Nanobody variants against a LysR substrate-binding domain-containing protein from Paraburkholderia elongata

Target sequence: MPSMTPMISTILLADPVITAIANLAYGDIDVALRITDSPRAEYSAHCIAVVDFAYCASPQYLAKVGTPQDPAQLTAHQCLVNSQLSADNSWHFTSLEKETWVDVRPAIRANSSLALLEATLQGQGVAYLPMYLASPHIRAGKLCRILSNFSPAPKYNLYAVYFPSRYQNPRVRALIDFLVASFQGGNPWTIGAREGVQ

Starting nanobody, numbered sequentially like the target: QVQLQESGGGLVQAGGSLRLSCAASGSTDSINAMGWYRQAPGKEREFVAGISRGGGAKYADSVKGRFTISRDNDTVYLQMNSLKPEDTAVYYCAAGTIRITGSITIEIYWGQGTQVTVSS

Co-folded model of the target and the binder:
Amino acid sequence: MPSMTPMISTILLADPVITAIANLAYGDIDVALRITDSPRAEYSAHCIAVVDFAYCASPQYLAKVGTPQDPAQLTAHQCLVNSQLSADNSWHFTSLEKETWVDVRPAIRANSSLALLEATLQGQGVAYLPMYLASPHIRAGKLCRILSNFSPAPKYNLYAVYFPSRYQNPRVRALIDFLVASFQGGNPWTIGAREGVQ
Amino acid sequence: QVQLQESGGGLVQAGGSLRLSCAASGSTDSINAMGWYRQAPGKEREFVAGISRGGGAKYADSVKGRFTISRDNDTVYLQMNSLKPEDTAVYYCAAGTIRITGSITIEIYWGQGTQVTVSS
């Protein structure tokens, strides 16, 4: 790279949906970032971070309606469903090797985790939110994590995805190495296991 | 915007040591990782070492055991021991930022580079 000040940006998508990728340093698009539980077989994928999700509600909502103590109680709650993550309105929980699916009746369906975050902050119900969006509001006391004794599923990761032929390019390898290093000390959205739990 | 300023390059005999420093300034609170790349004449820029805010470090195979990366707030250091002529390159500091507004946005900023020359 010459002694210029150009910025290299790799822009990546909200939610499990892939949007646009800008690759100013490498010309053509060589690498995409995707959040998914199952990268497509047509591409090579390199996991660079875990993307945790949590069931969240505002303290105000929980004060009015009560905190669900187990997943079955969600049938009595306003559920804010991400249509990209749950096409059948079924939420999946695991606990102590027991699996439970709850068919929720959505009060809201949206295809954006950001839209669901905003509805959750306004006290409209319970949502399954990515921690990269939820964690600042949990730290600020504006969201609570619920049902934390139950492991949410599926597990999502942030992947660098690329055509295998592009991995021959040393610049692609160097970018992937840096992305991996960026998360090696933990994700920036990580909070304590009991923080914001109700 | 993040600006990066490297220092510590120079000429050293094979087997010697150098310590590179890189100070970040500007909008540094979004920096998640810092690291070093190098570019030898006629070659592509290659990853050398990176370190996250949490302290996790990664090294290129060619430098493992000889180079150590460390970080103090927004300053990153590269201790280079047992230097070889093939380590001769311009060394670039890099900083990766993560911003979350509705998606995860990663940006990479580069320093101007500092020359390291290892003579036989």

All structures and effects on binding are computed from predicted interfaces, not measured.

1. With A33L, G54I and I108R, predicted affinity falls. The starting design rests CDR1 Ala33 on target Ser182 and CDR3 Ile108 on Phe178, while CDR2 Gly54 grazes Gly185. The variant has no reliable pose, so crowding and charge beside an aromatic ring are only possible explanations.

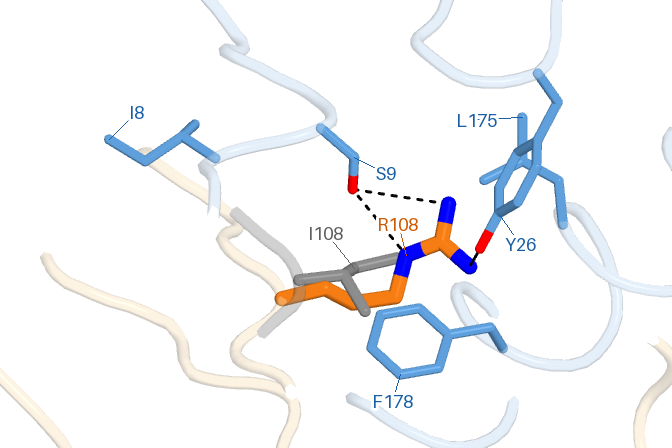
I108R near target Leu175 and Phe178, with the old side chain gray, the new one orange and target residues blue. Dashes in these pictures mark polar contacts in a single prediction; only those that persist from model to model count as bonds in the text.

2. A33H, T101M, I104R and I106T together rank far lower. CDR3 Ile104 originally lies against target Tyr132 and Trp189, and Ile106 against Leu33, Leu179 and Phe183. Polar replacements probably suit these hydrophobic surfaces poorly, but no dependable pose emerges to show it.

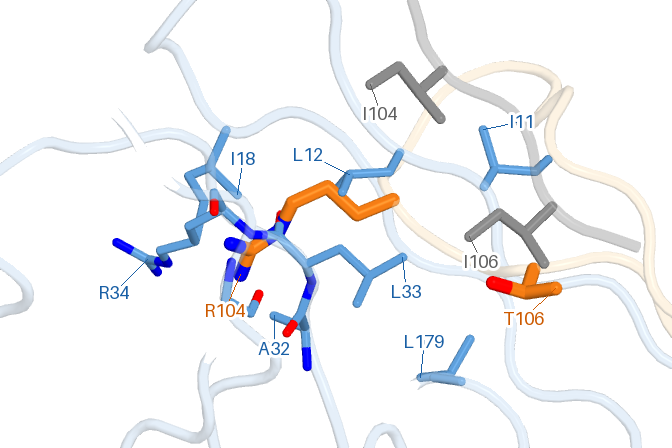
I104R and I106T overlaid on the earlier pose, near target Leu33 and Leu179.

3. The CDR3 pair A94L and G102S is computed to be unfavorable. The original residues only brush the target, Ala94 at Phe178 and Gly102 at Asp15, Leu114 and Leu133. The variant's placement is uncertain, and those slight contacts do not explain the loss.

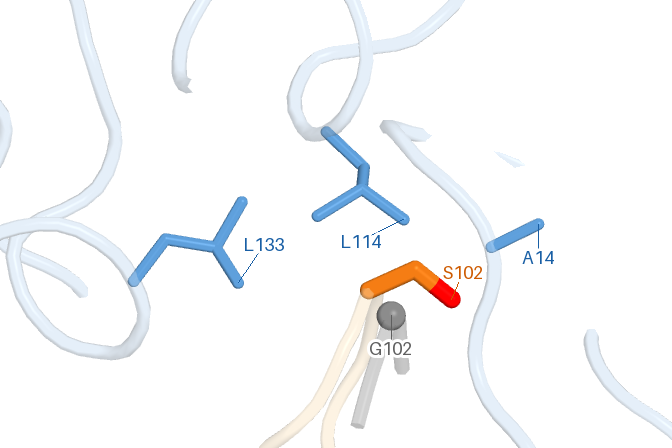
G102S with target Ala14, Leu114 and Leu133.

4. Combining K58R, G96L and I100F gives a far better predicted binder. In CDR2, Arg58 keeps lysine's salt bridge to target Asp177 and also reaches Val180. In CDR3, Leu96 packs against Phe178, Leu179 and Ser182, where glycine hardly made contact, and Phe100 extends from Tyr132 to Pro188 and Trp189. Greater hydrophobic burial plausibly outweighs the lost salt bridge between binder Glu44 and target Arg171. All three mutations enter the working design.

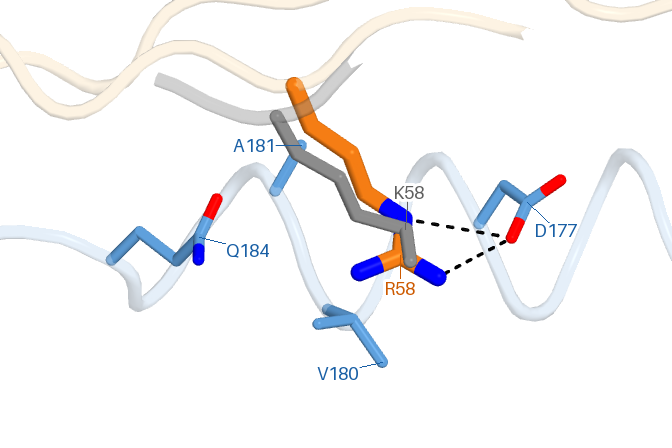
K58R with target Asp177, Val180, Ala181 and Gln184.

5. Predicted affinity drops sharply with F100L and I108R. Leu100 retains target Tyr132 and Trp189 but loses Pro188, and binder Leu96 slips off Ser182. Arg108 still meets Phe178, though it brings a charge to a nonpolar contact. Either mutation could be responsible.

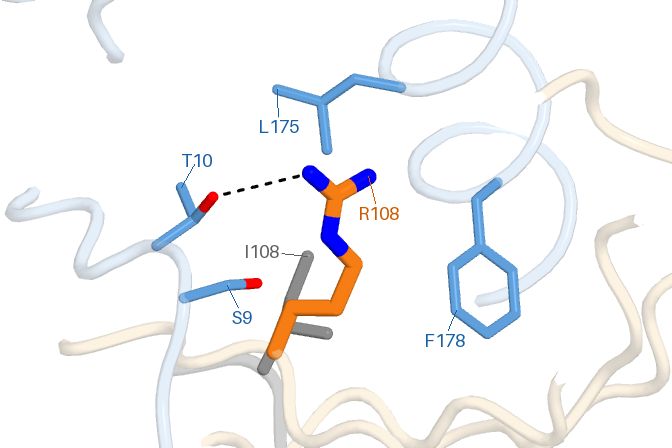
I108R with target Ser9, Thr10, Leu175 and Phe178.

6. A94I, G102W and I104M are expected to reduce affinity greatly. Ile94 keeps the contact with target Phe178, and Trp102 settles against Leu114. Met104 gains packing and a backbone hydrogen bond with Leu13 but gives up Ile35. These contacts, mostly retained or gained, leave the size of the loss unexplained.

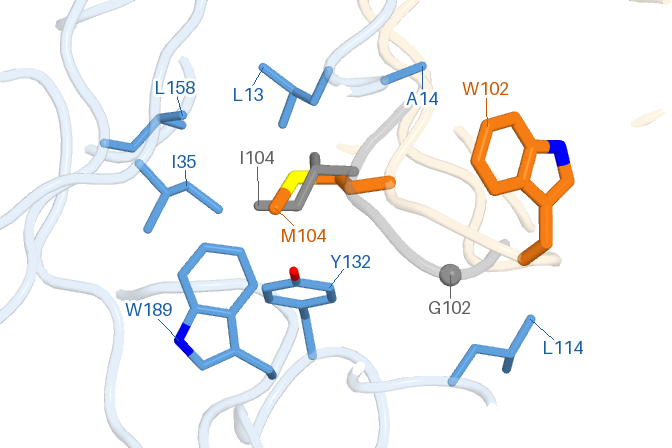
I104M and G102W near target Leu13, Ile35, Leu114, Tyr132 and Trp189.

7. The variant carrying S52N and G102D ranks higher. CDR2 Ser52 hydrogen-bonds to the backbone of target Gln184, whereas Asn52 also reaches those of Ala181 and Ser182, at a helix end. Asp102 turns a glancing contact into hydrogen bonds with Ser112 and the backbones of Ala14, Ser113 and Leu114. The last two begin a helix, where exposed amides typically welcome a carboxylate. Binder Phe100 also gains target Leu158 and Phe183. Both mutations are kept, and their separate contributions are unknown.

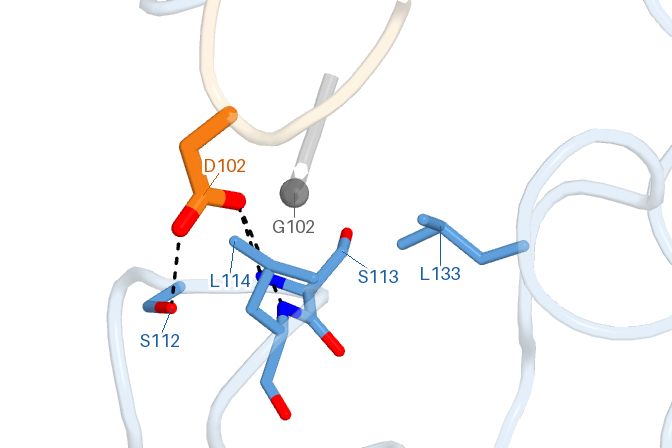
G102D with target Ser112, Ser113, Leu114 and Leu133.

8. A33Y, G56A, L96I and F100G yield a much poorer predicted binder. No trustworthy pose results. Glycine removes the ring that sat among target Tyr132, Leu158, Phe183 and Trp189, a likely cost, although reshaping binder Leu96 or enlarging Ala33 may also matter.

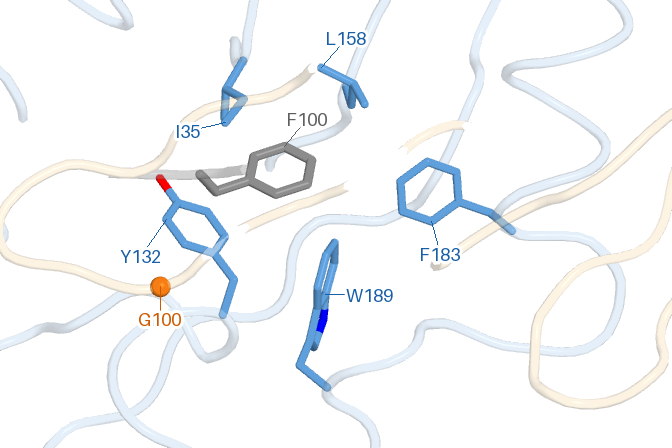
F100G overlaid on the earlier pose, near target Tyr132, Leu158, Phe183 and Trp189.

9. G50Q, I98V and F100L lower predicted affinity. CDR2 Gln50 gains a hydrogen bond to the backbone of target Phe178, and Val98 holds on to Phe183, but Leu100 loses Leu158 and Phe183. The pose shifts, separating framework Tyr37 from target Ala174 and Glu44 from Pro170. The new polar contacts apparently do not repay the lost packing.

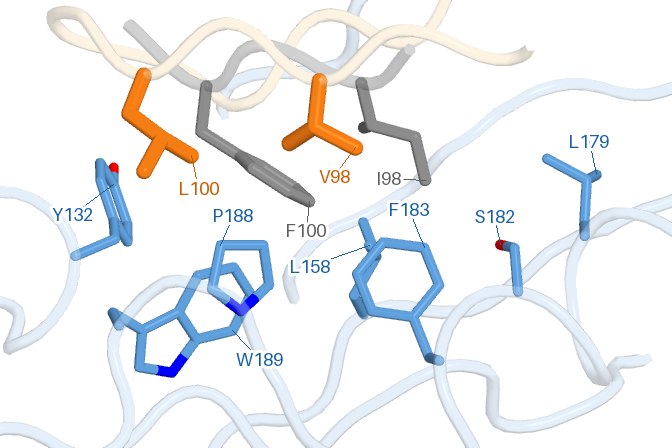
F100L and I98V near target Tyr132, Leu158, Phe183 and Trp189.

10. Together, A57S, A95P, L96I and S103G are computed to be strongly unfavorable. The complex cannot be modelled with confidence. Proline and a beta-branched isoleucine might distort the base of CDR3, where Leu96 had covered target Phe178 and Leu179. Glycine also removes the side chain that touched target Leu13.

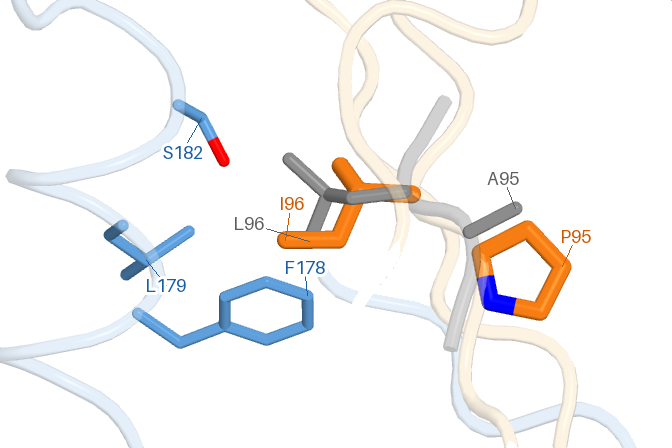
L96I and A95P with target Phe178, Leu179 and Ser182.

11. With N32D, D102R and I106G, the variant ranks far lower. Its pose is unresolved. Arginine reverses the charge facing the amides of target Ser113 and Leu114, and glycine strips away the side chain that covered Leu33 and Leu179. Both look more disruptive than changing CDR1 Asn32, which merely skimmed Pro188.

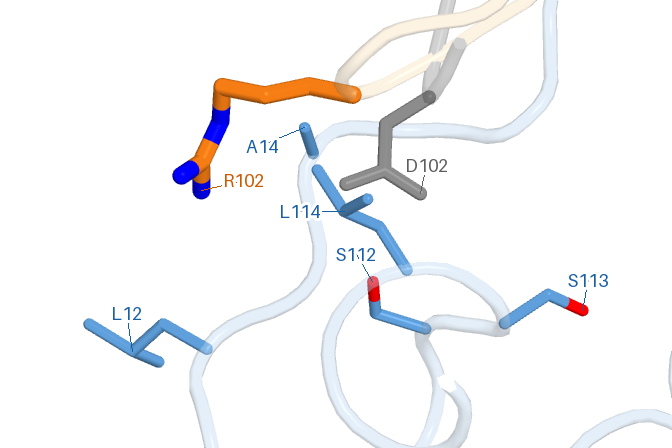
D102R near target Ser112, Ser113 and Leu114.

12. M34I, D102S and I104V cause a large fall in predicted affinity. CDR1 residue 34 stays marginal to target Phe178. Ser102 still touches Leu114 but loses all of aspartate's hydrogen bonds. Val104 trades Leu33, Ile35 and a backbone bond to Leu12 for packing on Leu13. Both CDR3 side chains may be too short for their former roles.

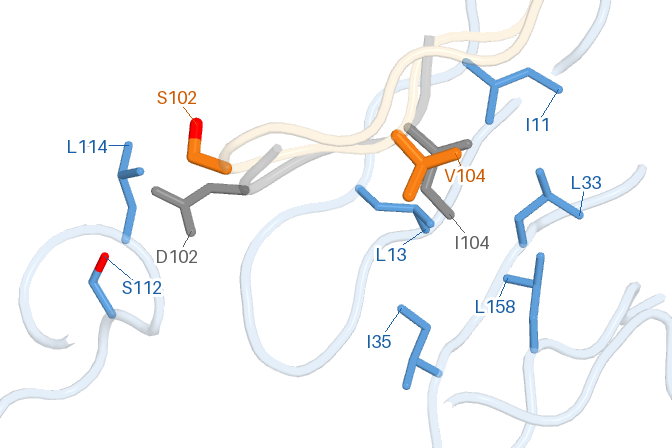
D102S and I104V near target Leu13, Leu33, Ile35, Ser112 and Leu114.

13. T97I, T101G, S103I and I106V are expected to enhance affinity. Ile97, like threonine, makes no steady contact, and Gly101 relinquishes most contact with target Leu114. Ile103 packs against target Ile21 instead of Leu13. Val106 keeps Leu33 and Leu179, adds Ala22, and moves its backbone hydrogen bond from Thr10 to Ile21. Binder Ile104 also bonds to Ile21, suggesting that CDR3 now pairs with this target strand. The four mutations are carried forward together.

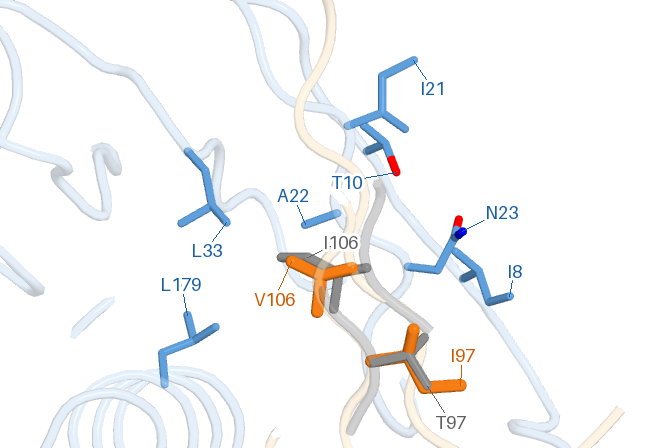
I106V and T97I, with target residues including Thr10, Ile21, Ala22, Leu33 and Leu179.

14. G50R, L96I and F100P make a far poorer predicted binder. No pose is dependable. Proline cannot reproduce phenylalanine's reach across target Tyr132, Leu158, Phe183 and Trp189, and arginine may crowd Ala181. L96I has now appeared in three variants with large losses, though never alone.

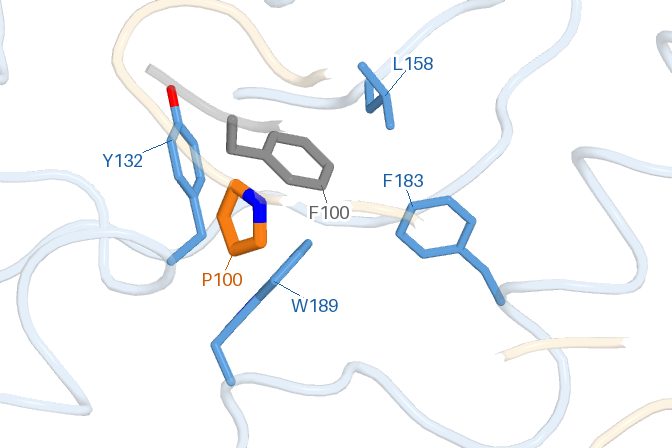
F100P with target Tyr132, Leu158, Phe183 and Trp189.

15. V106I and I108L leave predicted affinity essentially unchanged. Ile106 retains target Leu33 and Leu179 but loses Ala22 and the bond to Ile21, while Leu108 takes over the Phe178 contact. Both positions seem to tolerate similar aliphatic residues, so valine alone may not explain the gain in variant 13. The working design stays as it is.

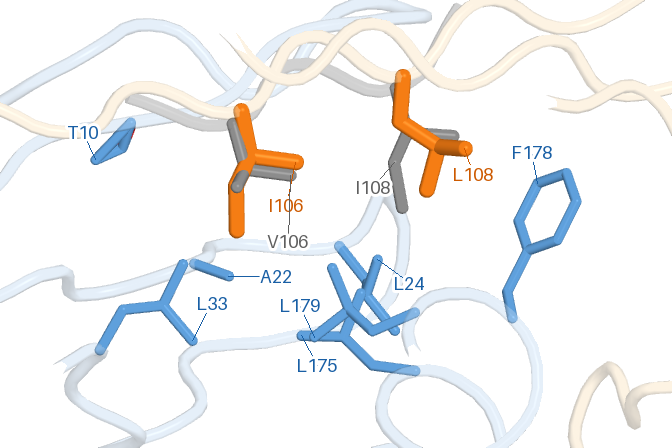
V106I and I108L near target Ala22, Leu33, Phe178 and Leu179.

16. The CDR2 set G50E, A57V and R58Y ranks much lower. Glu50 gains contacts with target Phe178, Ala181 and Ser182, while Val57 makes none that persist. Tyr58 turns to Gln184, abandoning the Asp177 salt bridge. The pose shifts, and the salt bridge from framework Glu44 to target Arg171, present again in the working design, breaks too. Losing both charge pairs is a plausible cause.

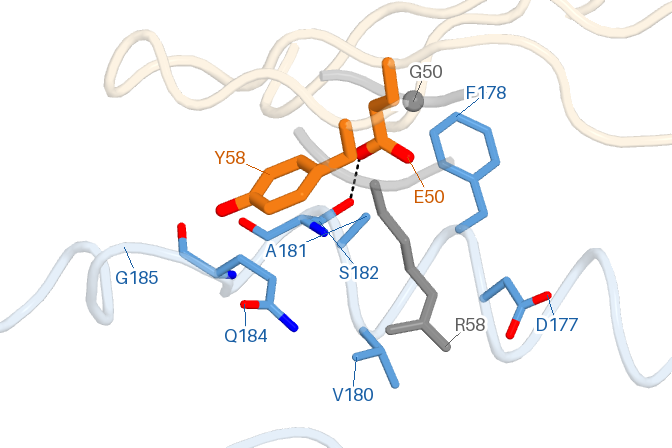
R58Y and G50E near target Asp177, Phe178, Ala181, Ser182 and Gln184.

17. Predicted affinity falls steeply with G56A, G101Y and Y109L. Ala56 gains packing against target Gln184, Tyr101 only skims Tyr132, and binder residue 109 still has no steady contact. Binder Ile104 loses its backbone bond to target Ile21. Replacing Gly101 might hinder the loop conformation needed for strand pairing, but the contacts explain little of so large a loss.

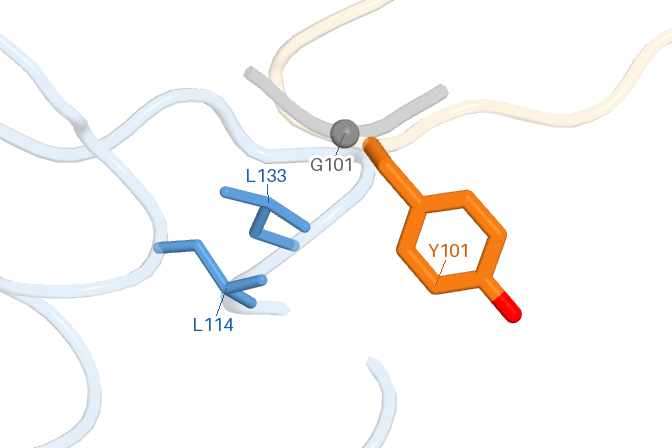
G101Y with target Leu114 and Leu133.

The best design is variant 13, which ranks far above the start and has a confidently predicted interface. It carries S52N, K58R, G96L, T97I, I100F, T101G, G102D, S103I and I106V.

Final sequence: QVQLQESGGGLVQAGGSLRLSCAASGSTDSINAMGWYRQAPGKEREFVAGINRGGGARYADSVKGRFTISRDNDTVYLQMNSLKPEDTAVYYCAALIIRFGDIITVEIYWGQGTQVTVSS

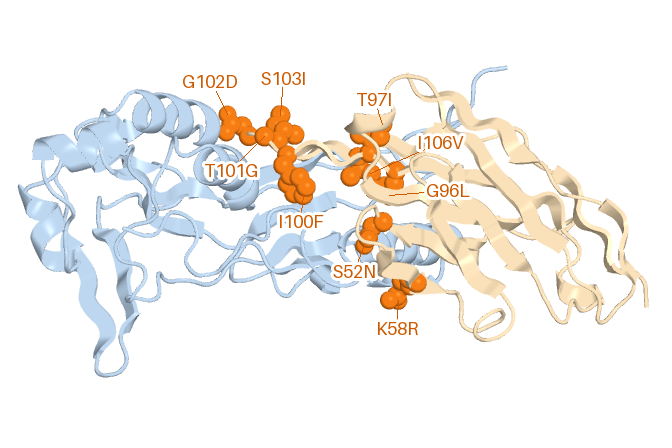
The final complex, with the target pale blue, the binder pale orange and mutated side chains as orange spheres.

Against this target, the predictions favor a largely hydrophobic CDR3 with polar anchors around it. Binder Leu96, Ile98 and aliphatic residues at 106 and 108 cover target Phe178, Leu179 and Phe183, with framework Tyr37 and Phe47 alongside on the same helix. Position 100 favors phenylalanine among target Tyr132, Leu158, Phe183 and Trp189. Binder Ile103, Ile104 and Val106 follow the target strand from Thr19 to Ala22, the last two pairing through their backbones and packing against Leu33.

The favored anchors are binder Asp102 at target Ser112 to Leu114, Asn52 at the backbone of Ala181, Ser182 and Gln184, and the salt bridges from Arg58 to Asp177 and Glu44 to Arg171.

The predictions argue against shrinking binder Phe100, replacing Asp102, putting isoleucine at 96, adding polarity or charge at 104, 106 or 108, and enlarging Ala33 or Gly50. Every variant changes several residues, so these preferences are inferred from combinations.